# Side chains at the interface of an acylphosphatase minibinder

The binder covers a patch of acylphosphatase from Dothideomycetes made of helix surface, an adjoining loop and the start of a strand. It is a 66-residue minibinder that meets this patch with its second and third helices.

Target sequence: MSKRISFKVEGVVQGVNFRSWTEQKANGLNVTGWVKNAADGTVVGEAQGDQSALEKFVQHLNIGPQPAKVKKVDQKDIDTKDGESSFGQG

Starting binder sequence: RRRRSMYMYFASLGLSPDATYDAMQKELHKIMDEIENGSDEDLEELDALFKEYVEEYDEFKKKLLQ

Predicted structure:
């Protein structure tokens, strides 16, 4: 069953290829959505896919690429979007 | 065969909190690579190990960030 979340990643997460890494992990899990750097220094976005894929996706966000220091990942359930077929960088 | 507690192993080595964080993150990346590129015969065990280690990693991060 398809589900959509918004997420916010806090820590040393900008300037460490977090967005590209997130896109790679989303593609491997068949998760669609988007990710971008926010002005407050966090990485934010939305992700949509089946429940088990999203759980693994959030686990990956909590780890981050090697240069990153992820302190916290917040998520909220949001309404799904129809017709989304890719994960991109915003 | 991995130790049941990744944190206890790295802590027993006398690593600083930052070094323990880096070692735990590196170990998680190795398991992720094994799941993505490794033998299909071990995937259920690797998934279970990954879940347990992620939980330890998250608990460690919460203590470090107090």
């Amino acid at each position: 069953m398809s589900k959509r979340i918004s997420f916010k990643v806090e820590g040393v997460v900008q300037g460490v290829n977090f967005r590209s890494w997130t896109e790679q992990k989303a593609n491997g899990l068949n998760v669609t959505g988007w990710v971008k750097n926010a002005a407050d220094g966090t990485v934010v976005g939305e992700a949509q896919g089946d429940q088990s894929a999203l759980e693994k996706f959030v686990q990956h966000l909590n780890i981050g690429p090697q240069p990153a220091k992820v302190k916290k990942v917040d998520q909220k359930d949001i309404d799904t979007k129809d017709g989304e077929s890719s994960f991109g960088q915003g | 065969r991995r130790r049941r507690s990744m944190y206890m192993y790295f802590a027993s080595l006398g690593l600083s909190p930052d070094a323990t964080y880096d070692a735990m993150q590196k170990e998680l990346h190795k398991i992720m690579d094994e799941i993505e590129n490794g033998s299909d015969e071990d995937l259920e065990e690797l998934d279970a190990l990954f879940k347990e280690y992620v939980e330890e990693y998250d608990e460690f991060k919460k203590k470090l960030l107090q």

All structures and outcomes here are computed predictions, and none has been checked by measurement. Each mutant is built on the running best and compared with it.

## The edges of the interface

What happens when binder Lys26, in helix 2, changes to Val?

Result: The prediction is essentially unchanged, and the starting design remains the running best. Either side chain only grazes target Gln66, so there is probably little here to lose.

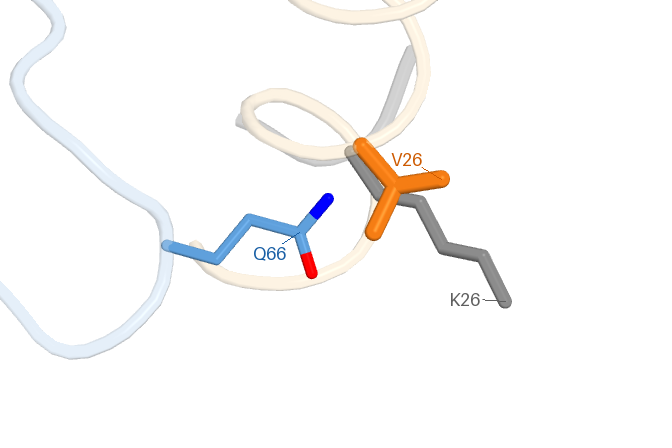
Lys26 to Val beside target Gln66, with the old side chain in gray, the new one in orange and the target in blue. These views use one predicted model apiece and draw its polar contacts as dashes; the discussion ignores those that don't recur across predictions.

What does binder Leu65 to Phe do at the end of helix 3?

Result: It brings a predicted gain and becomes the running best. Leucine rests against target Lys71, while the larger ring also reaches Val70 on the same strand. Binder Tyr57 adds hydrogen bonds to the backbone of target Asn62 and Ile63, so the benefit may extend along the helix.

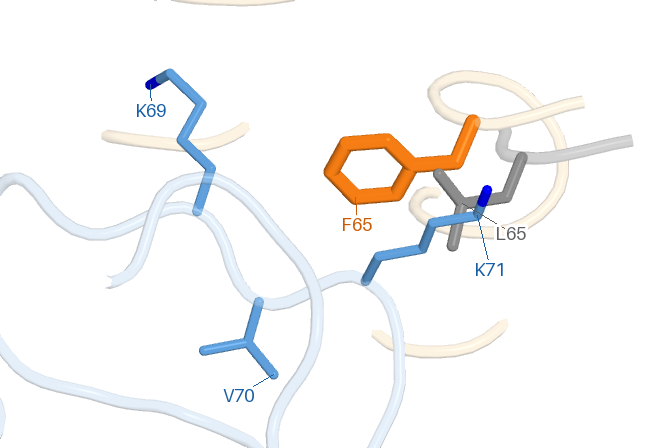
Leu65 to Phe, with target Lys69, Val70 and Lys71.

How does binder Phe65 to Ile compare?

Result: This is a predicted loss, and Phe65 stays. Isoleucine keeps the contact with target Lys71 but not Val70, and the backbone hydrogen bonds of binder Tyr57 disappear. A smaller aliphatic side chain seems to cover the strand less well.

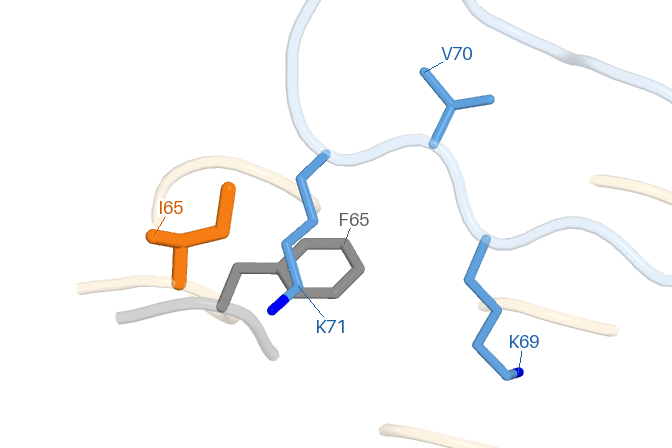
Phe65 to Ile, with target Lys69, Val70 and Lys71.

Does binder Asp47 to Glu, earlier in helix 3, make a difference?

Result: A predicted gain follows, and Glu47 is carried forward. The substitution keeps the negative charge and lengthens the side chain by a carbon. Neither residue holds a lasting contact with the target in this comparison, so the contacts do not explain the gain.

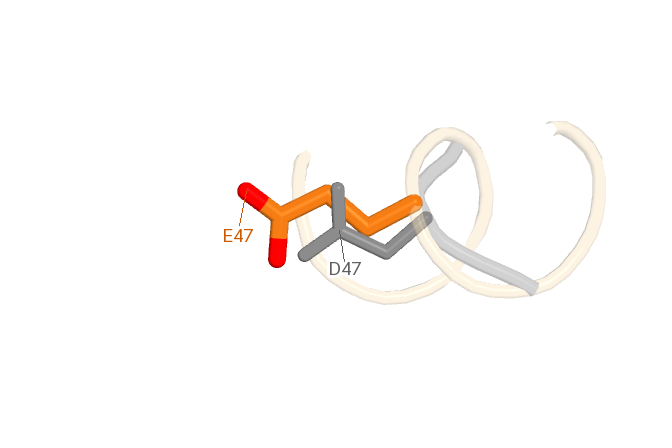
Asp47 to Glu, with no target residue near enough to be drawn.

What about binder Phe65 to Val?

Result: The predicted loss is large. Valine touches target Lys71 but misses Val70, while binder Val54 parts from target Gln59 and binder Tyr57 from target Asn62. Valine is the smallest residue tried here and is poorly suited to helices, either of which could contribute.

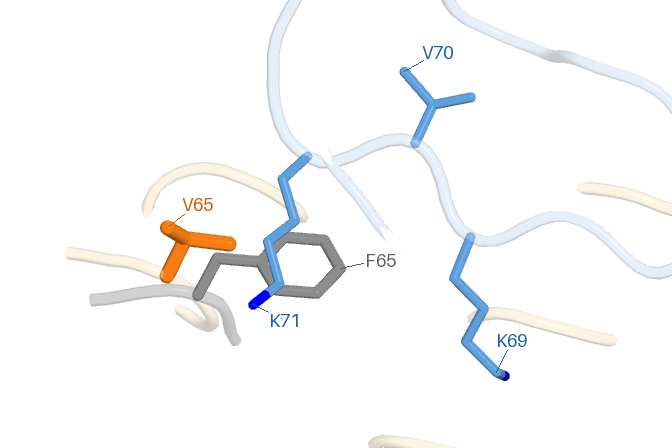
Phe65 to Val, with target Lys69, Val70 and Lys71.

## Around target Asn62, Ile63 and the adjoining loop

How does the design respond to binder Leu28 to Phe, in helix 2?

Result: It takes a large predicted loss, so Leu28 is kept. Both residues lie against target Ile63, but binder His29 loses target Gln66 and binder Tyr57 loses target Asn62. New contacts, from binder Glu36 to target His60 and binder Phe65 to target Lys69, do not compensate. The ring may be too bulky, shifting its neighbours.

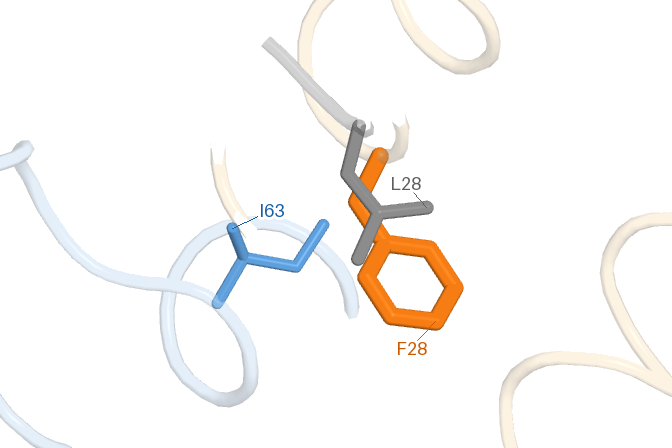
Leu28 to Phe beside target Ile63.

What follows from binder Asp58 to Arg, in helix 3?

Result: A large predicted loss leaves Asp58 in place. A hydrogen bond to target Asn62 gives way to simple packing, and binder Tyr57 loses its bonds to the target backbone, although binder Glu47 gains a salt bridge with target Lys56. A long, positive side chain may sit poorly just a turn from binder Lys61.

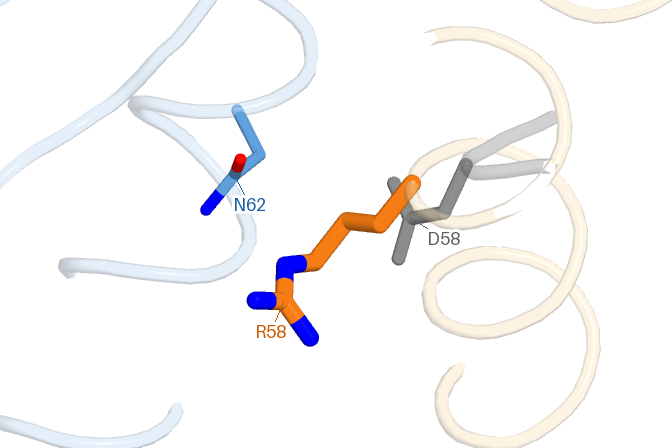
Asp58 to Arg beside target Asn62.

What if binder His29 to Val and Tyr57 to Thr are made together?

Result: The pair gives a large predicted loss and is dropped. In the running best, His29 lies against target Trp21 and Gln66 and hydrogen-bonds to the Gly64 backbone, while Tyr57 engages target Asn62 and Ile63. The mutant cannot be placed reliably on the target. Replacing a ring with a short, branched side chain on each helix plausibly removes much of the fit, but the effects cannot be separated.

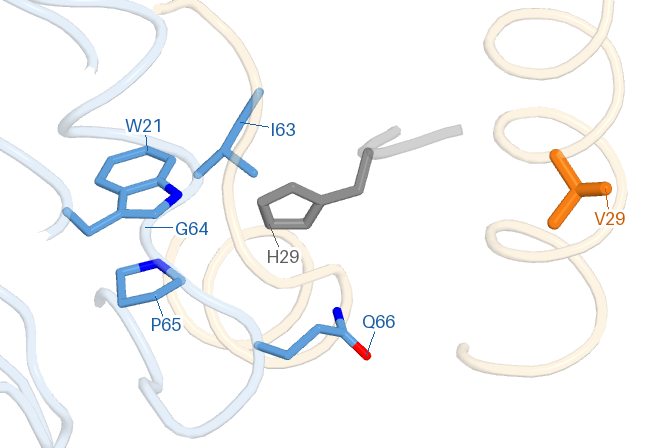
His29 to Val, laid onto the earlier design's pose, with target Trp21, Ile63, Gly64, Pro65 and Gln66.

How does binder Gln25 to Tyr fare in helix 2?

Result: It produces a large predicted loss. The glutamine amide, which can both donate and accept hydrogen bonds, engages the backbone of target Ile63, Pro65 and Ala68. Tyrosine bonds to the backbone of Pro65 and Gln66 and leans on Ile63 and Gln66, while binder His29 comes away from target Trp21. The loop appears to suit the size and geometry of the amide.

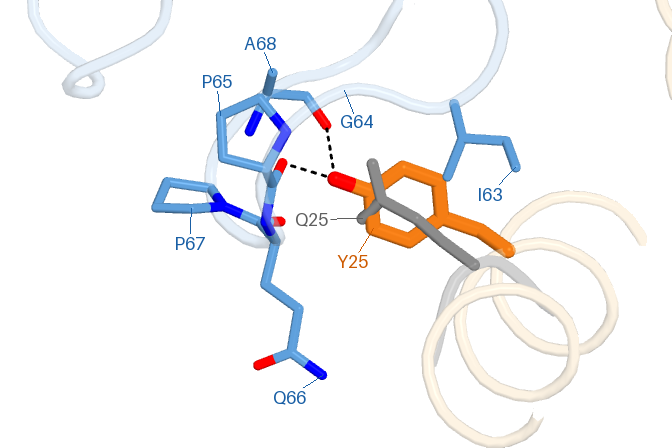
Gln25 to Tyr, with target residues Ile63 through Ala68.

What comes of combining binder Asp22 to Pro with Lys61 to Asp?

Result: The outcome is a large predicted loss, and neither is kept. Before the change, Asp22 forms a salt bridge with target Lys69, and Lys61 hydrogen-bonds to target Asn62 and the Val70 backbone. Afterwards, the modelled complex is too uncertain to read. Proline can disrupt helix 2, and aspartate cannot donate hydrogen bonds as lysine does, so either or both could be responsible.

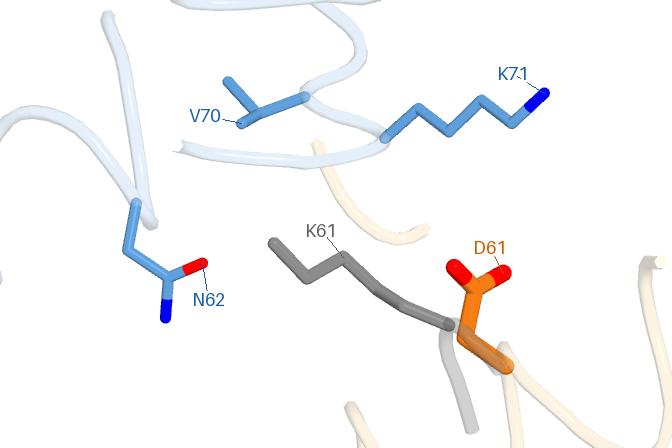
Lys61 to Asp, laid onto the earlier design's pose, with target Asn62, Val70 and Lys71.

And binder Asp58 to Glu together with Lys61 to Arg?

Result: The prediction stays about level, and the running best is unchanged. Glu58 rests against target Asn62 without the aspartate's hydrogen bond. Arg61 still bonds to Asn62 and lies against it and Val70, but its backbone partner becomes target Lys71. Some neighbouring contacts fade, including those with target Gln59. Preserving both charges and a donor at position 61 may be why the pair is tolerated.

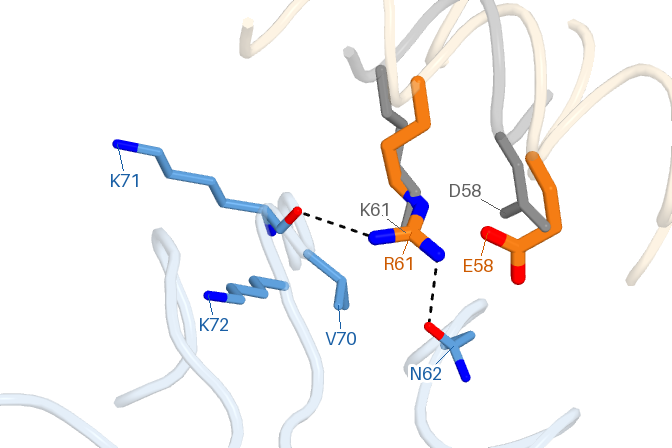
Lys61 to Arg and Asp58 to Glu, with target Asn62, Val70, Lys71 and Lys72.

What is the effect of binder Phe50 to Leu, in helix 3?

Result: The mutant shows a predicted loss. Phenylalanine sits against target Gln59 and Ile63, whereas leucine only brushes them, and binder Tyr57 loses its backbone hydrogen bonds. Salt bridges appear from binder Glu47 to target Lys56 and binder Lys51 to target Glu55, but they apparently cannot replace the ring's packing.

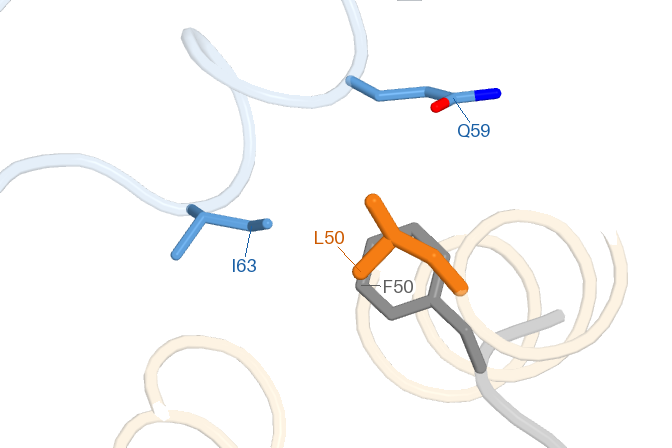
Phe50 to Leu, with target Gln59 and Ile63.

Where does binder Tyr57 to Leu leave the design?

Result: There is a large predicted loss. Tyrosine lies against target Asn62 and Ile63 and bonds to their backbone, while leucine hardly reaches either. Binder Asp58 also loses its hydrogen bond to target Asn62. Ring and hydroxyl go together here, so this mutant alone cannot show which matters.

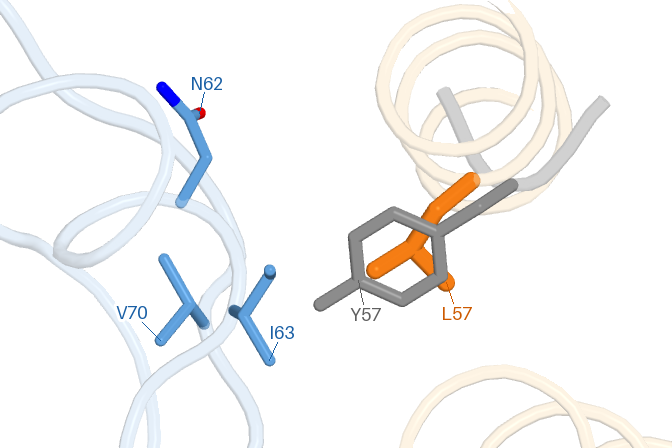
Tyr57 to Leu, with target Asn62, Ile63 and Val70.

What does binder Gln25 to Ser do?

Result: It causes a large predicted loss, and Gln25 stays. Serine makes none of glutamine's bonds to the target backbone and only skims Gln66. Taken with the tyrosine mutant, this suggests that a polar group here also needs a particular reach and shape.

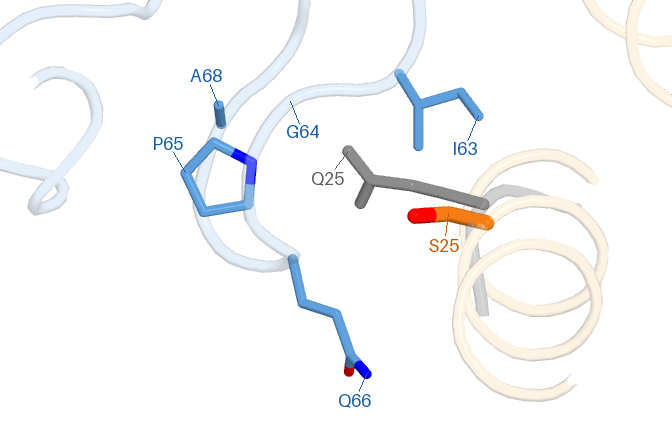
Gln25 to Ser, with target Ile63, Gly64, Pro65, Gln66 and Ala68.

How do binder Tyr57 to Phe and Asp58 to Asn perform together?

Result: They yield a predicted gain, and both join the running best. Phe57 has no hydroxyl for backbone bonds and touches target Asn62 and Ile63 only lightly, while Asn58 packs against Asn62 in place of a hydrogen bond. Elsewhere, binder Met32 meets target Trp21, binder Glu47 and Lys51 pair with target Lys56 and Glu55 respectively, and binder Phe65 leaves target Val70.

The gain may reflect a small resettling of the binder, although those same new contacts accompany the loss with Phe50 to Leu. Neither substitution can take the credit alone.

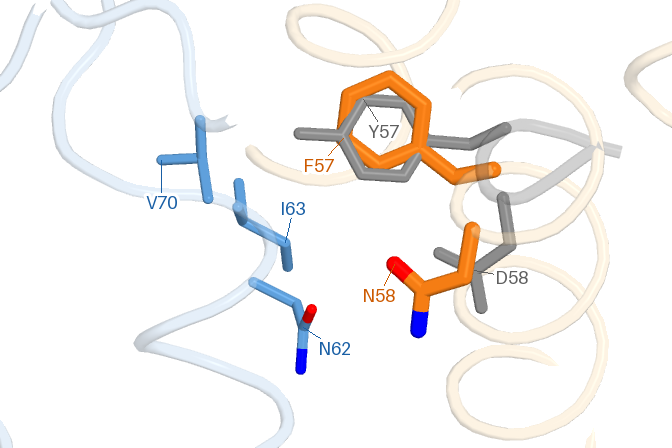
Tyr57 to Phe and Asp58 to Asn, with target Asn62, Ile63 and Val70.

## Along the target's helices

What happens with binder Glu36 to Leu, in helix 2?

Result: No appreciable change is predicted, and Glu36 is retained. Its salt bridge with target Lys25 vanishes, and leucine finds no stable partner. That bridge seems to contribute little, as is common for charge pairs open to water.

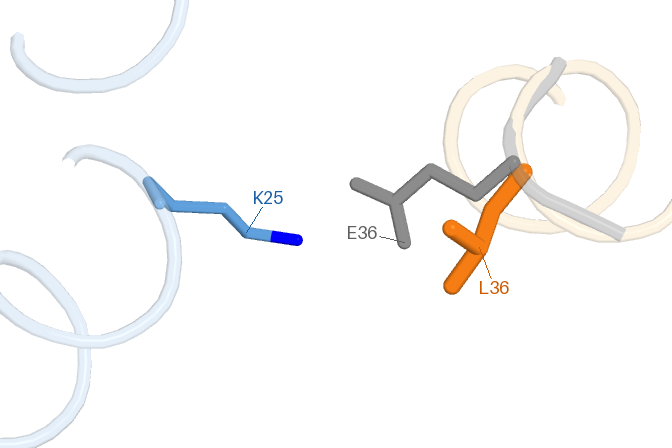
Glu36 to Leu beside target Lys25.

How does binder Phe57 to Leu turn out?

Result: A predicted loss keeps Phe57 in place. Leucine still grazes target Asn62 but no longer Ile63, and binder Lys61 gains packing against target Val70. These small shifts explain little. Still, leucine trails both tyrosine and phenylalanine, which points to a preference for an aromatic ring.

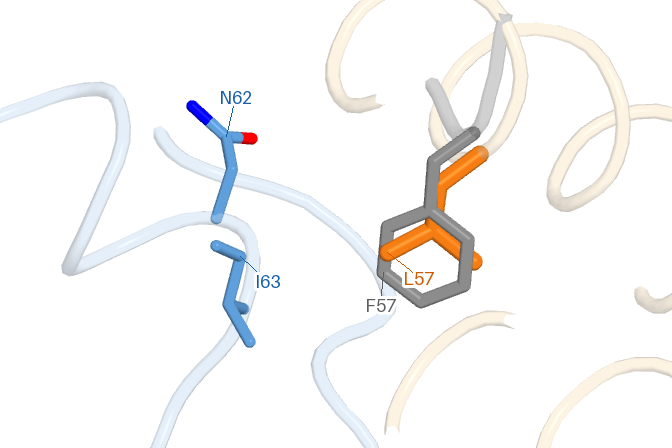
Phe57 to Leu, with target Asn62 and Ile63.

What does binder Glu47 to Lys change?

Result: It leads to a predicted loss. In the running best, Glu47 forms a salt bridge with target Lys56. Lysine puts a positive charge beside that residue instead, and the bridge from binder Lys51 to target Glu55 also breaks. Repulsion is the likely cause.

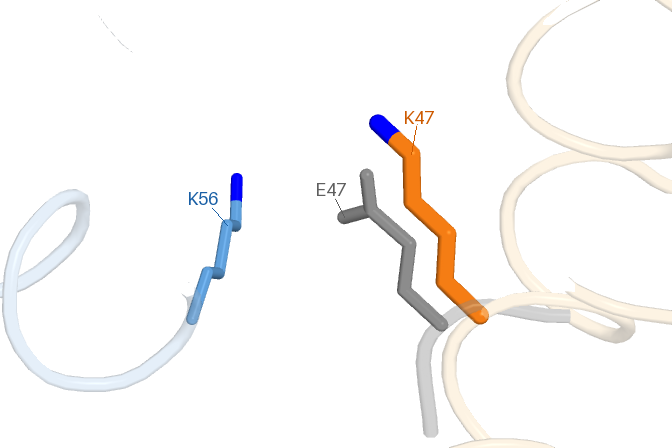
Glu47 to Lys beside target Lys56.

## The whole interface

The best design overall carries Asp47 to Glu, Tyr57 to Phe, Asp58 to Asn and Leu65 to Phe, all in helix 3. It shows a large predicted gain over the start, and its interface is modelled with confidence.

Final binder sequence: RRRRSMYMYFASLGLSPDATYDAMQKELHKIMDEIENGSDEDLEELEALFKEYVEEFNEFKKKLFQ

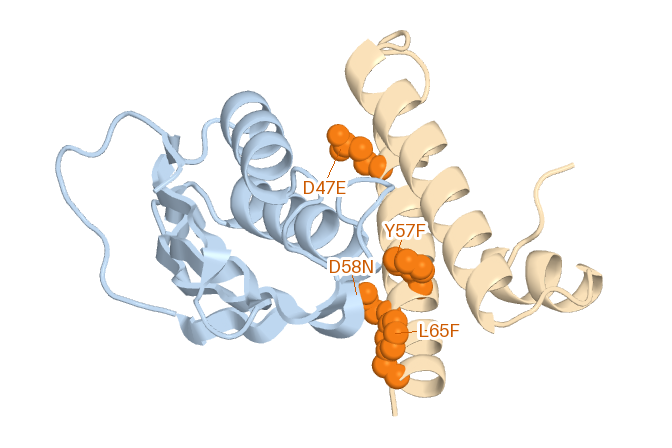
The final complex, with the target in pale blue, the binder in pale orange and the side chains that differ from the start as orange spheres.

The predictions favor a binder that surrounds target Ile63 with hydrophobic side chains, here Leu28, Met32 and Phe50, and offers hydrogen bonds to the nearby backbone. Glutamine at binder position 25 is the best-supported of these polar partners. Binder Tyr21, His29 and Lys61 also bond to the backbone, and Asp22 pairs with target Lys69, though none of them is tested alone.

Along helix 3, the predictions favor aromatic rings at positions 50, 57 and 65, glutamate at 47, and asparagine at 58 when paired with Phe57. Positions 26 and 36 tolerate the substitutions tried. The changes they disfavor are a bulky ring at 28, serine or tyrosine at 25, aliphatic replacements for those helix 3 rings, and positive charge at 47 or 58.